A binder at this site must cover exposed hydrocarbon without stranding the charges and backbone polar groups around it. The site lies on the tRNA-binding domain of the phenylalanine--tRNA ligase beta subunit from Lactobacillus johnsonii, and the binder is a nanobody.

The target sequence is: AEGLKKIVVGHILECEDIEGTHLHKCQVDVGEEEPIQIVCGAPNVAAGEDVIVALHGARIAGNEKIKRGKIRGIKSNGMICGLQEIGFEDKVVPAKYADGIFVFPKDADVKPGEEVY

The starting nanobody is: EVQLVESGGGLVQPGGSLTLSCAASGSISSIDLMAWYRQAPGKKRELVAEINSDGSTKYMDSVKGRFTISRDNAKNSVYLQMNSLRAEDTAVYYCAAIVRLGVTLITEHWGQGTLVTVSS

Structure prediction before any mutation:
Amino acid sequence: AEGLKKIVVGHILECEDIEGTHLHKCQVDVGEEEPIQIVCGAPNVAAGEDVIVALHGARIAGNEKIKRGKIRGIKSNGMICGLQEIGFEDKVVPAKYADGIFVFPKDADVKPGEEVY
Amino acid sequence: EVQLVESGGGLVQPGGSLTLSCAASGSISSIDLMAWYRQAPGKKRELVAEINSDGSTKYMDSVKGRFTISRDNAKNSVYLQMNSLRAEDTAVYYCAAIVRLGVTLITEHWGQGTLVTVSS
């Protein structure tokens, strides 16, 4: 069987700096009733982006299970993923995504909550 | 697995000094933030000092001028130099770190704590 089906498209609604860090507190629409809050450390995260989200309970590459948690007391209820986290080898990842999250092109016809696999 | 190990706690007289150390081990790509927290009996845990990857620091007001946080990125270690210690500094001191595992995975880890007792 393939892996967990909790890796979905998300739309970043808000993306605020966390003071004193290089992290961002993001409100992400994942097709659920309420947006979820995710703390993200990628340099290319921004509001308005369509991204890959590993929800609570999802397993990413390396069989890591995503759990709800806190970072500096700020709740984080998922992970915004780079291509490496969903299983692409470094050598095939385009350079612009090698050190950050994957962002869907603006002309991609994706919707929040849509399964990525 | 990432582990944080504190050392340097102990009993000291008021006005004395201690240096706390914390070393992170495990498969770590980088450390974004290291911090010291403390918790006195019957009180909530509070941030004492933190240091970012760029070297910038933040201190709680009551320790400014007395405590100095520093880091050694090559050793994945953070230090807290505590001078002019007072009875109210008595607490269990915890090291915490926000680390990167791989490209975008970030996690927060805590040490087990080290006791600092300031008593005449």

All structures and binding effects here are computed predictions, with no laboratory measurement behind them. Residues are numbered sequentially along each chain, not by an antibody scheme. Mutations are always in the binder, and each variant is built on and compared with the incumbent, the best design so far.

At the start, CDR3 supplies most of the interface: I98 and I106 lie against target L23 and I71, while T104 hydrogen-bonds to target E85. From CDR2, E50 forms a salt bridge with target R72.

The binder bearing D54P+R100E is predicted to stick to the target worse than the incumbent. Beforehand, D54 in CDR2 only grazes target H22, while R100 in CDR3 hydrogen-bonds to the backbone of target G41. Glutamate cannot replace arginine as a donor, and proline may distort CDR2, but with no reliable model of this complex, neither can be singled out.

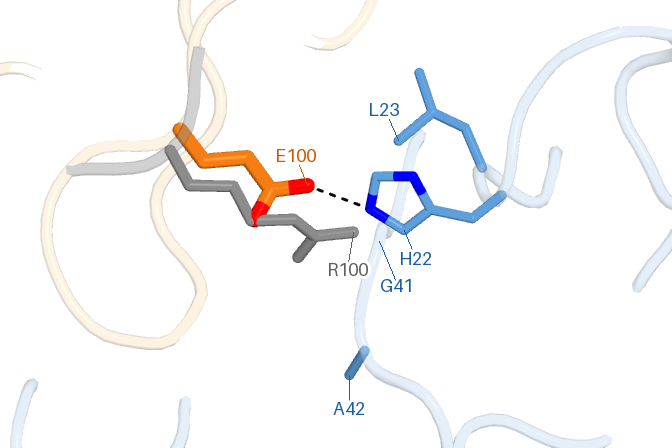
R100E near target H22, L23 and G41, with the old side chain gray, the new one orange and target residues blue. Throughout, dashed lines are the polar contacts of just the one model drawn; some don't hold up in repeat predictions, and the text doesn't count them.

The short version for L33I: likely no change in predicted binding. This CDR1 side chain shifts from target R72 to target T21, apparently an even trade, and binder K58 no longer sits near the like charge of that arginine. The starting design stays.

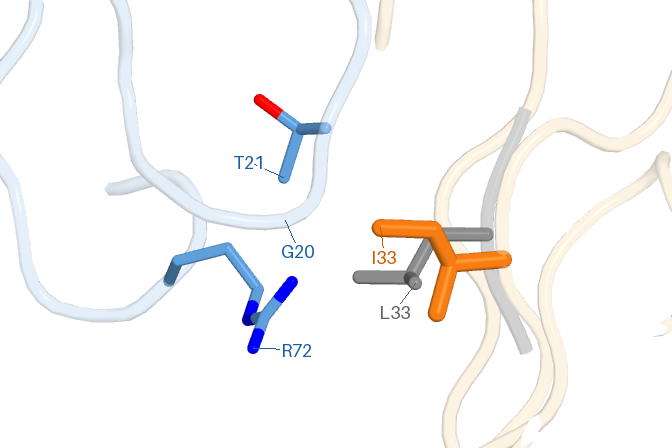
L33I with target G20, T21 and R72.

Due to I98V+V103A, the modelled interaction is undermined. Both mutations shorten CDR3 side chains: I98 touches target L23, I71 and R72, and V103 touches target Q84, D99 and G100. Lost packing is plausible, although the variant cannot be placed with confidence.

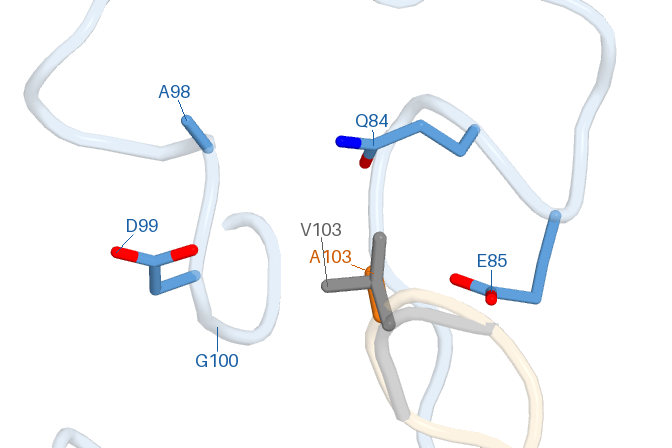
V103A with target Q84, D99 and G100.

The R100N+L105I variant, modelled with the target, is seemingly a weaker binder. Asparagine may be too short to keep the bond to target G41, and isoleucine reshapes the side chain resting on target M79. No dependable structure emerges to test either idea.

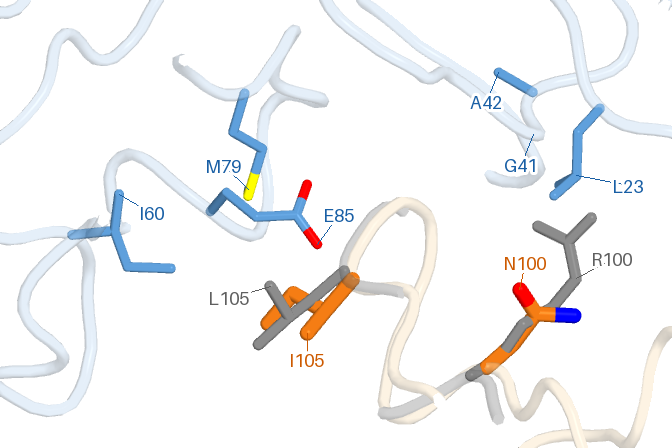
R100N+L105I with target G41, I60 and M79.

The T104L+L105Y variant's affinity is estimated to be higher than the incumbent's. L104 gives up threonine's side-chain hydrogen bond to target E85 but keeps the backbone one, and nestles among target A42, E85, G100 and I101. Y105 extends beyond target M79 to I60 and I66, and hydrogen-bonds to the backbone of target K67. Elsewhere, binder D32 gains a bond to target H22 as binder N52 loses one to target G20. Burying more hydrocarbon probably helps, and the pair carries forward together.

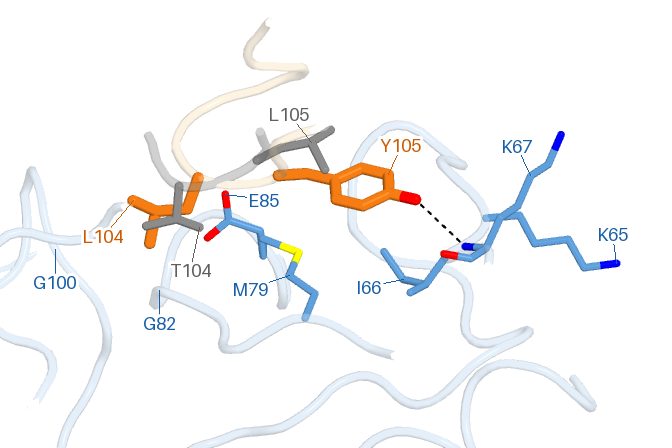
T104L+L105Y with target I66, K67, M79 and E85.

Honestly, the I106L mutant looks like a step backward in the prediction. I106 fits against target L23, V39, C40 and I71, whereas leucine retains only L23. The two side chains are isomers, so this hollow seems sensitive to where the chain branches.

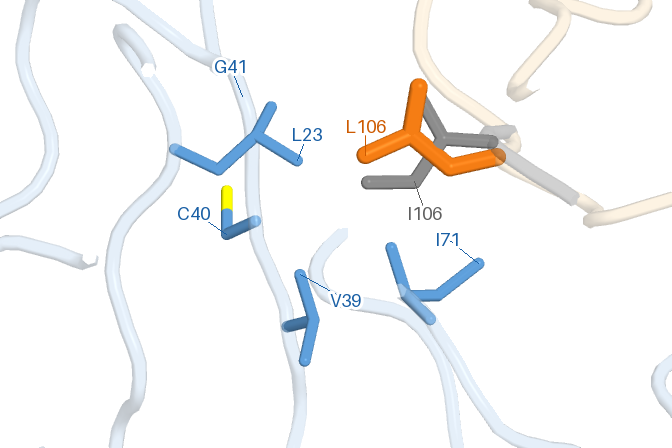
I106L with target L23, V39, C40 and I71.

The binder bearing G102T is expected to stick better than the incumbent. Glycine makes no steady contact, while threonine both hydrogen-bonds to and rests against target E85. It may also stiffen CDR3. Although binder I106 loses touch with target C40, this variant becomes the incumbent.

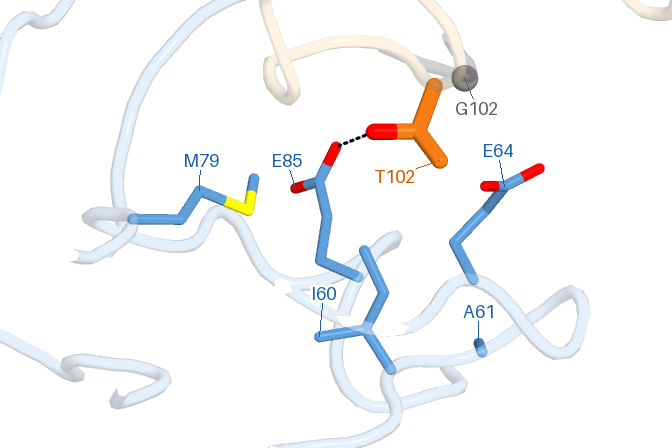
G102T with target I60, M79 and E85.

The short version for L104T+Y105K: likely far worse binding, as computed. T104 lacks leucine's contact with target A42 and its backbone bond to target E85. K105 finds a salt bridge with target E64 but abandons all of tyrosine's contacts. A new charge pair appears to be poor compensation for so much packing.

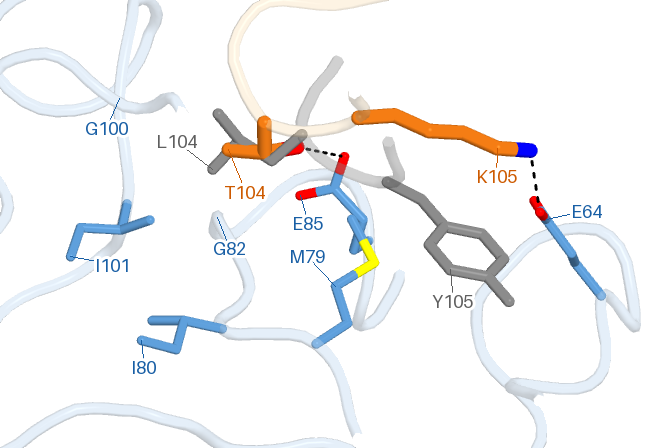
L104T+Y105K with target E64, M79, E85 and I101.

Due to L33I+V103K, the predicted interaction is reinforced. Where valine leans on target Q84, K103 forms salt bridges with target D90 and D99 and a hydrogen bond to the backbone of target A98. Position 33 makes only glancing contact either way, and L33I alone was neutral earlier, so the lysine's reach into this acidic patch is the likelier cause. Both mutations are kept.

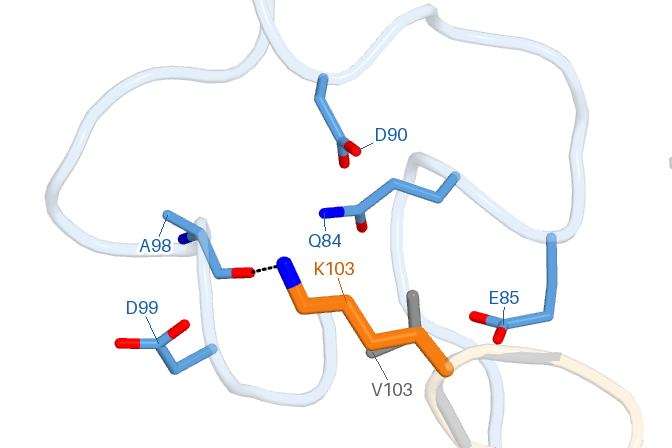
V103K with target Q84, D90, A98 and D99.

Modelled in complex with the target, the Y105F variant is seemingly a weaker binder. The ring still covers target I60, I66 and M79, but without the hydroxyl it cannot bond to the backbone of target K67. Neighbouring binder residues also lose contacts with target E85 and D90, suggesting that this bond helps seat the loop.

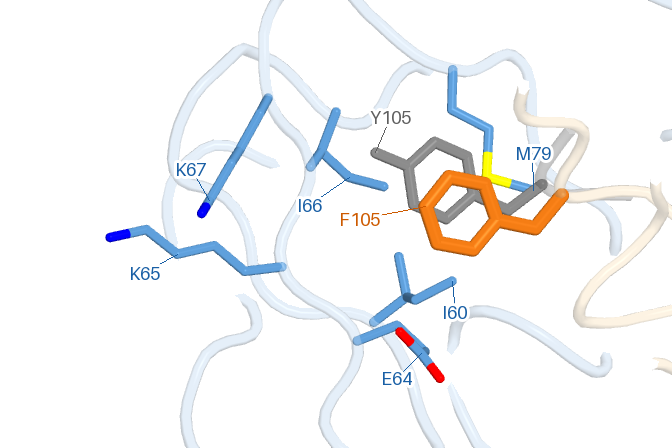
Y105F with target I60, I66, K67 and M79.

The E50D+L104P variant's affinity is estimated to be lower than the incumbent's. D50 preserves the salt bridge with target R72. P104, however, loses the packing against target A42, G100 and I101, along with the backbone bond to target E85. Proline has no amide hydrogen to donate, which makes it the natural suspect.

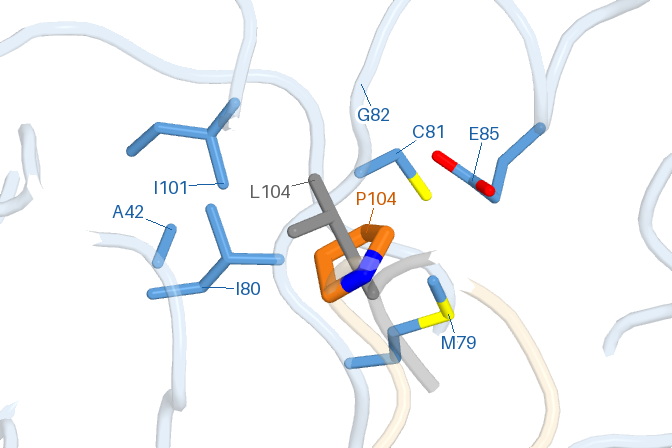
L104P with target A42, M79, E85 and I101.

The E50D mutant, taken alone, honestly looks like an improvement in predicted binding. The shorter acid still pairs with target R72, while binder I33 gains contact with target H22 and binder K58 with target G20, perhaps because the surfaces settle closer. E50D joins the incumbent, and its result points to L104P as the previous variant's liability.

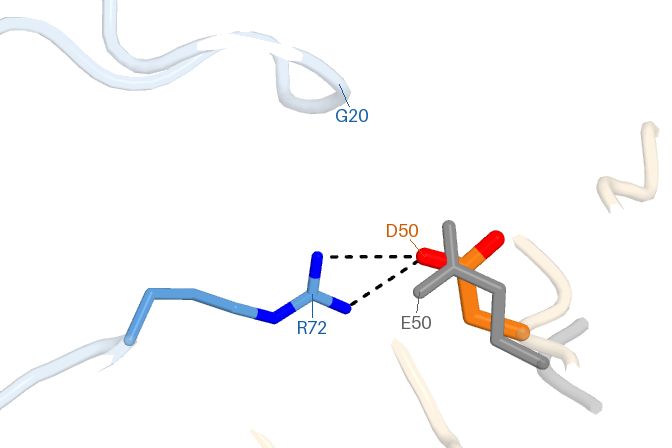
E50D with target G20 and R72.

The binder bearing I33L+Y105G is predicted to stick far worse than the incumbent. Glycine removes both ring and hydroxyl, leaving just a brush with target M79, while L33 swaps target T21 and H22 for R72. Given the earlier tolerance at position 33, the missing tyrosine probably dominates.

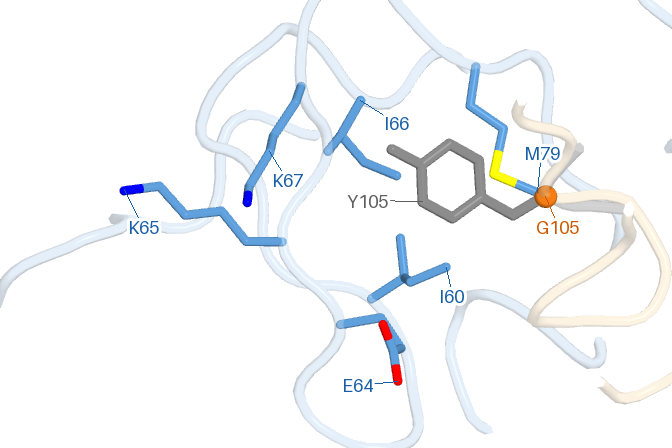
Y105G with target I60, I66, K67 and M79.

For L101F, the short version is that modelled binding is likely worse. Either side chain lies against target E64. Binder Y105 gains a bond to the backbone of target K65, but binder K103 loses its salt bridge to target D90 and binder D32 its packing on target H22. The local contact does not explain the result, though the bulkier ring may shift the loop.

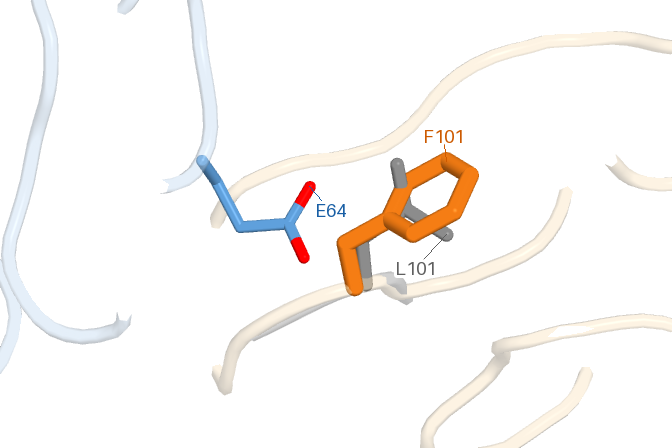
L101F with target E64.

Due to L101S+Y105F, the computed interaction is severely undermined. Serine scarcely reaches target E64, phenylalanine again forfeits the bond to target K67, and binder K103 loses bonds to target E85 and D90. The drop exceeds that of Y105F on an earlier incumbent, hinting that leucine's packing also matters.

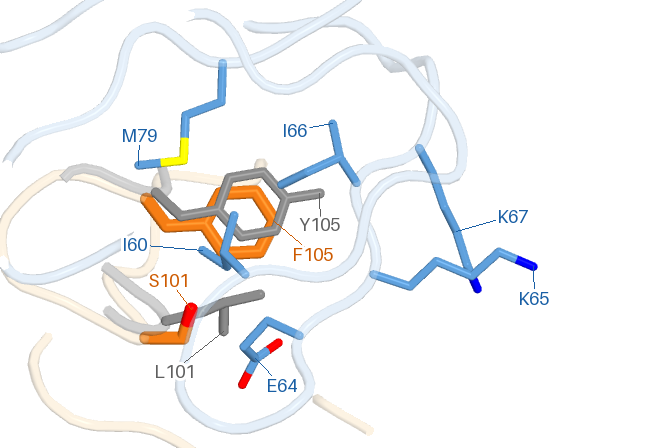
L101S+Y105F with target I60, E64, I66 and K67.

The Y105Q variant is seemingly a weaker binder in the modelled complex. Glutamine keeps contact with target M79 but not I60, I66 or K67, and CDR1 lets go of target H22. A flexible polar chain apparently cannot stand in for a hydroxyl held on a rigid ring.

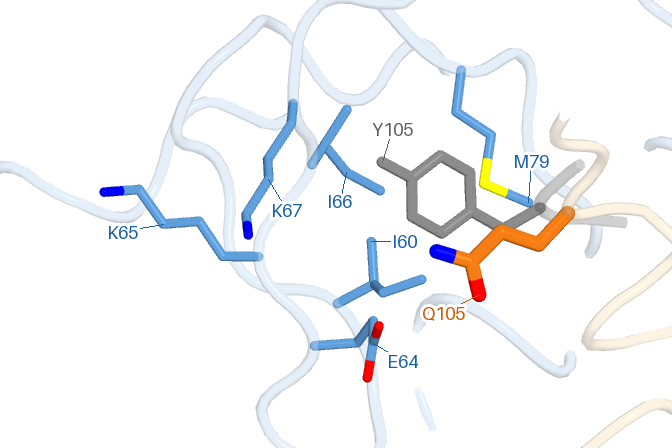
Y105Q with target I60, I66, K67 and M79.

The estimated affinity of T102G+L104V is lower than the incumbent's. Glycine surrenders threonine's hydrogen bond to target E85. Valine keeps its backbone bond to that residue but trades target A42 and I101 for M79 and C81. Undoing the earlier gain at position 102 could be explanation enough, so valine's own effect is uncertain.

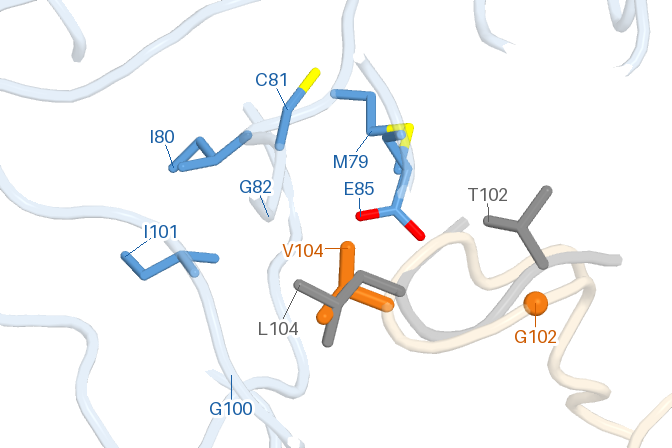
T102G+L104V with target M79, C81, E85 and I101.

Honestly, the I98V+E108L mutant looks like a large step backward in the prediction. In the incumbent, I98 touches target L23 and I71, while E108 lies on target I71 and hydrogen-bonds to the backbone of target R72. Valine offers less surface and leucine's side chain cannot make that bond, but the variant yields no trustworthy pose to confirm either cause.

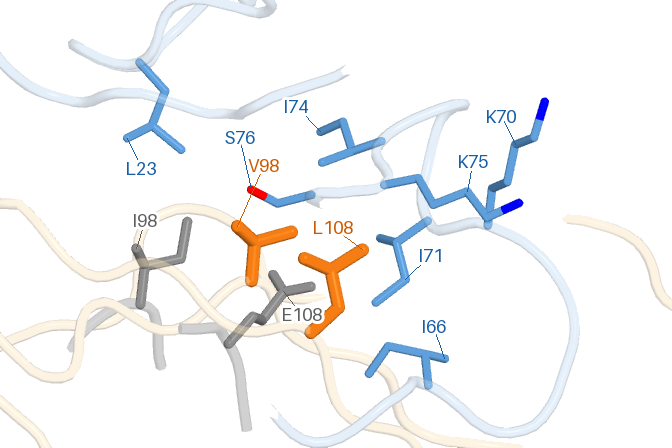
I98V+E108L with target L23, K70 and I71.

The best design overall is L33I+E50D+G102T+V103K+T104L+L105Y, predicted to bind far better than the start, with a confidently modelled interface.

Its sequence is: EVQLVESGGGLVQPGGSLTLSCAASGSISSIDIMAWYRQAPGKKRELVADINSDGSTKYMDSVKGRFTISRDNAKNSVYLQMNSLRAEDTAVYYCAAIVRLTKLYITEHWGQGTLVTVSS

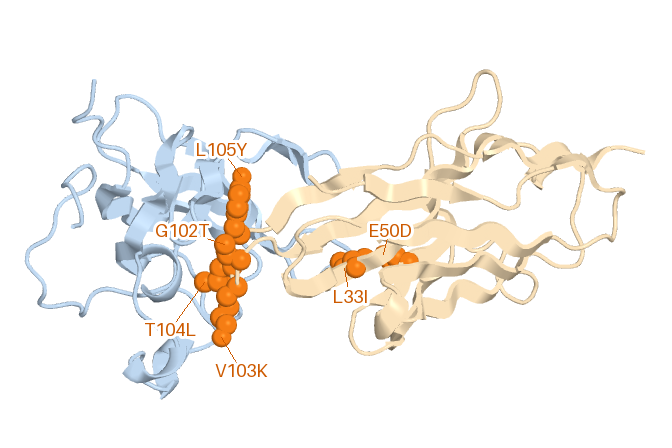
The whole final complex, with the target pale blue, the binder pale orange and side chains that differ from the start as orange spheres.

For this target, the predictions favor a CDR3 that combines fitted hydrophobic packing with well-placed polar bonds. Position 104 suits leucine, lying against target A42, G100 and I101 with its backbone free to bond to target E85. Position 105 calls for tyrosine, its ring over target I60, I66 and M79 and its hydroxyl at the backbone of target K67. Position 106 prefers isoleucine, which joins binder I98 against target L23 and I71.

Around that core, the favored choices are leucine at 101, threonine at 102 for target E85, lysine at 103 for target D90 and D99, and the short acid aspartate at 50 for target R72. Position 33 appears more forgiving.

The predictions argue against stripping the ring or hydroxyl from 105, moving the branch at 106, putting proline at 104 or resizing 101. Binder I98, R100 and E108 are also prudent to keep, although the evidence for them comes only from paired mutations.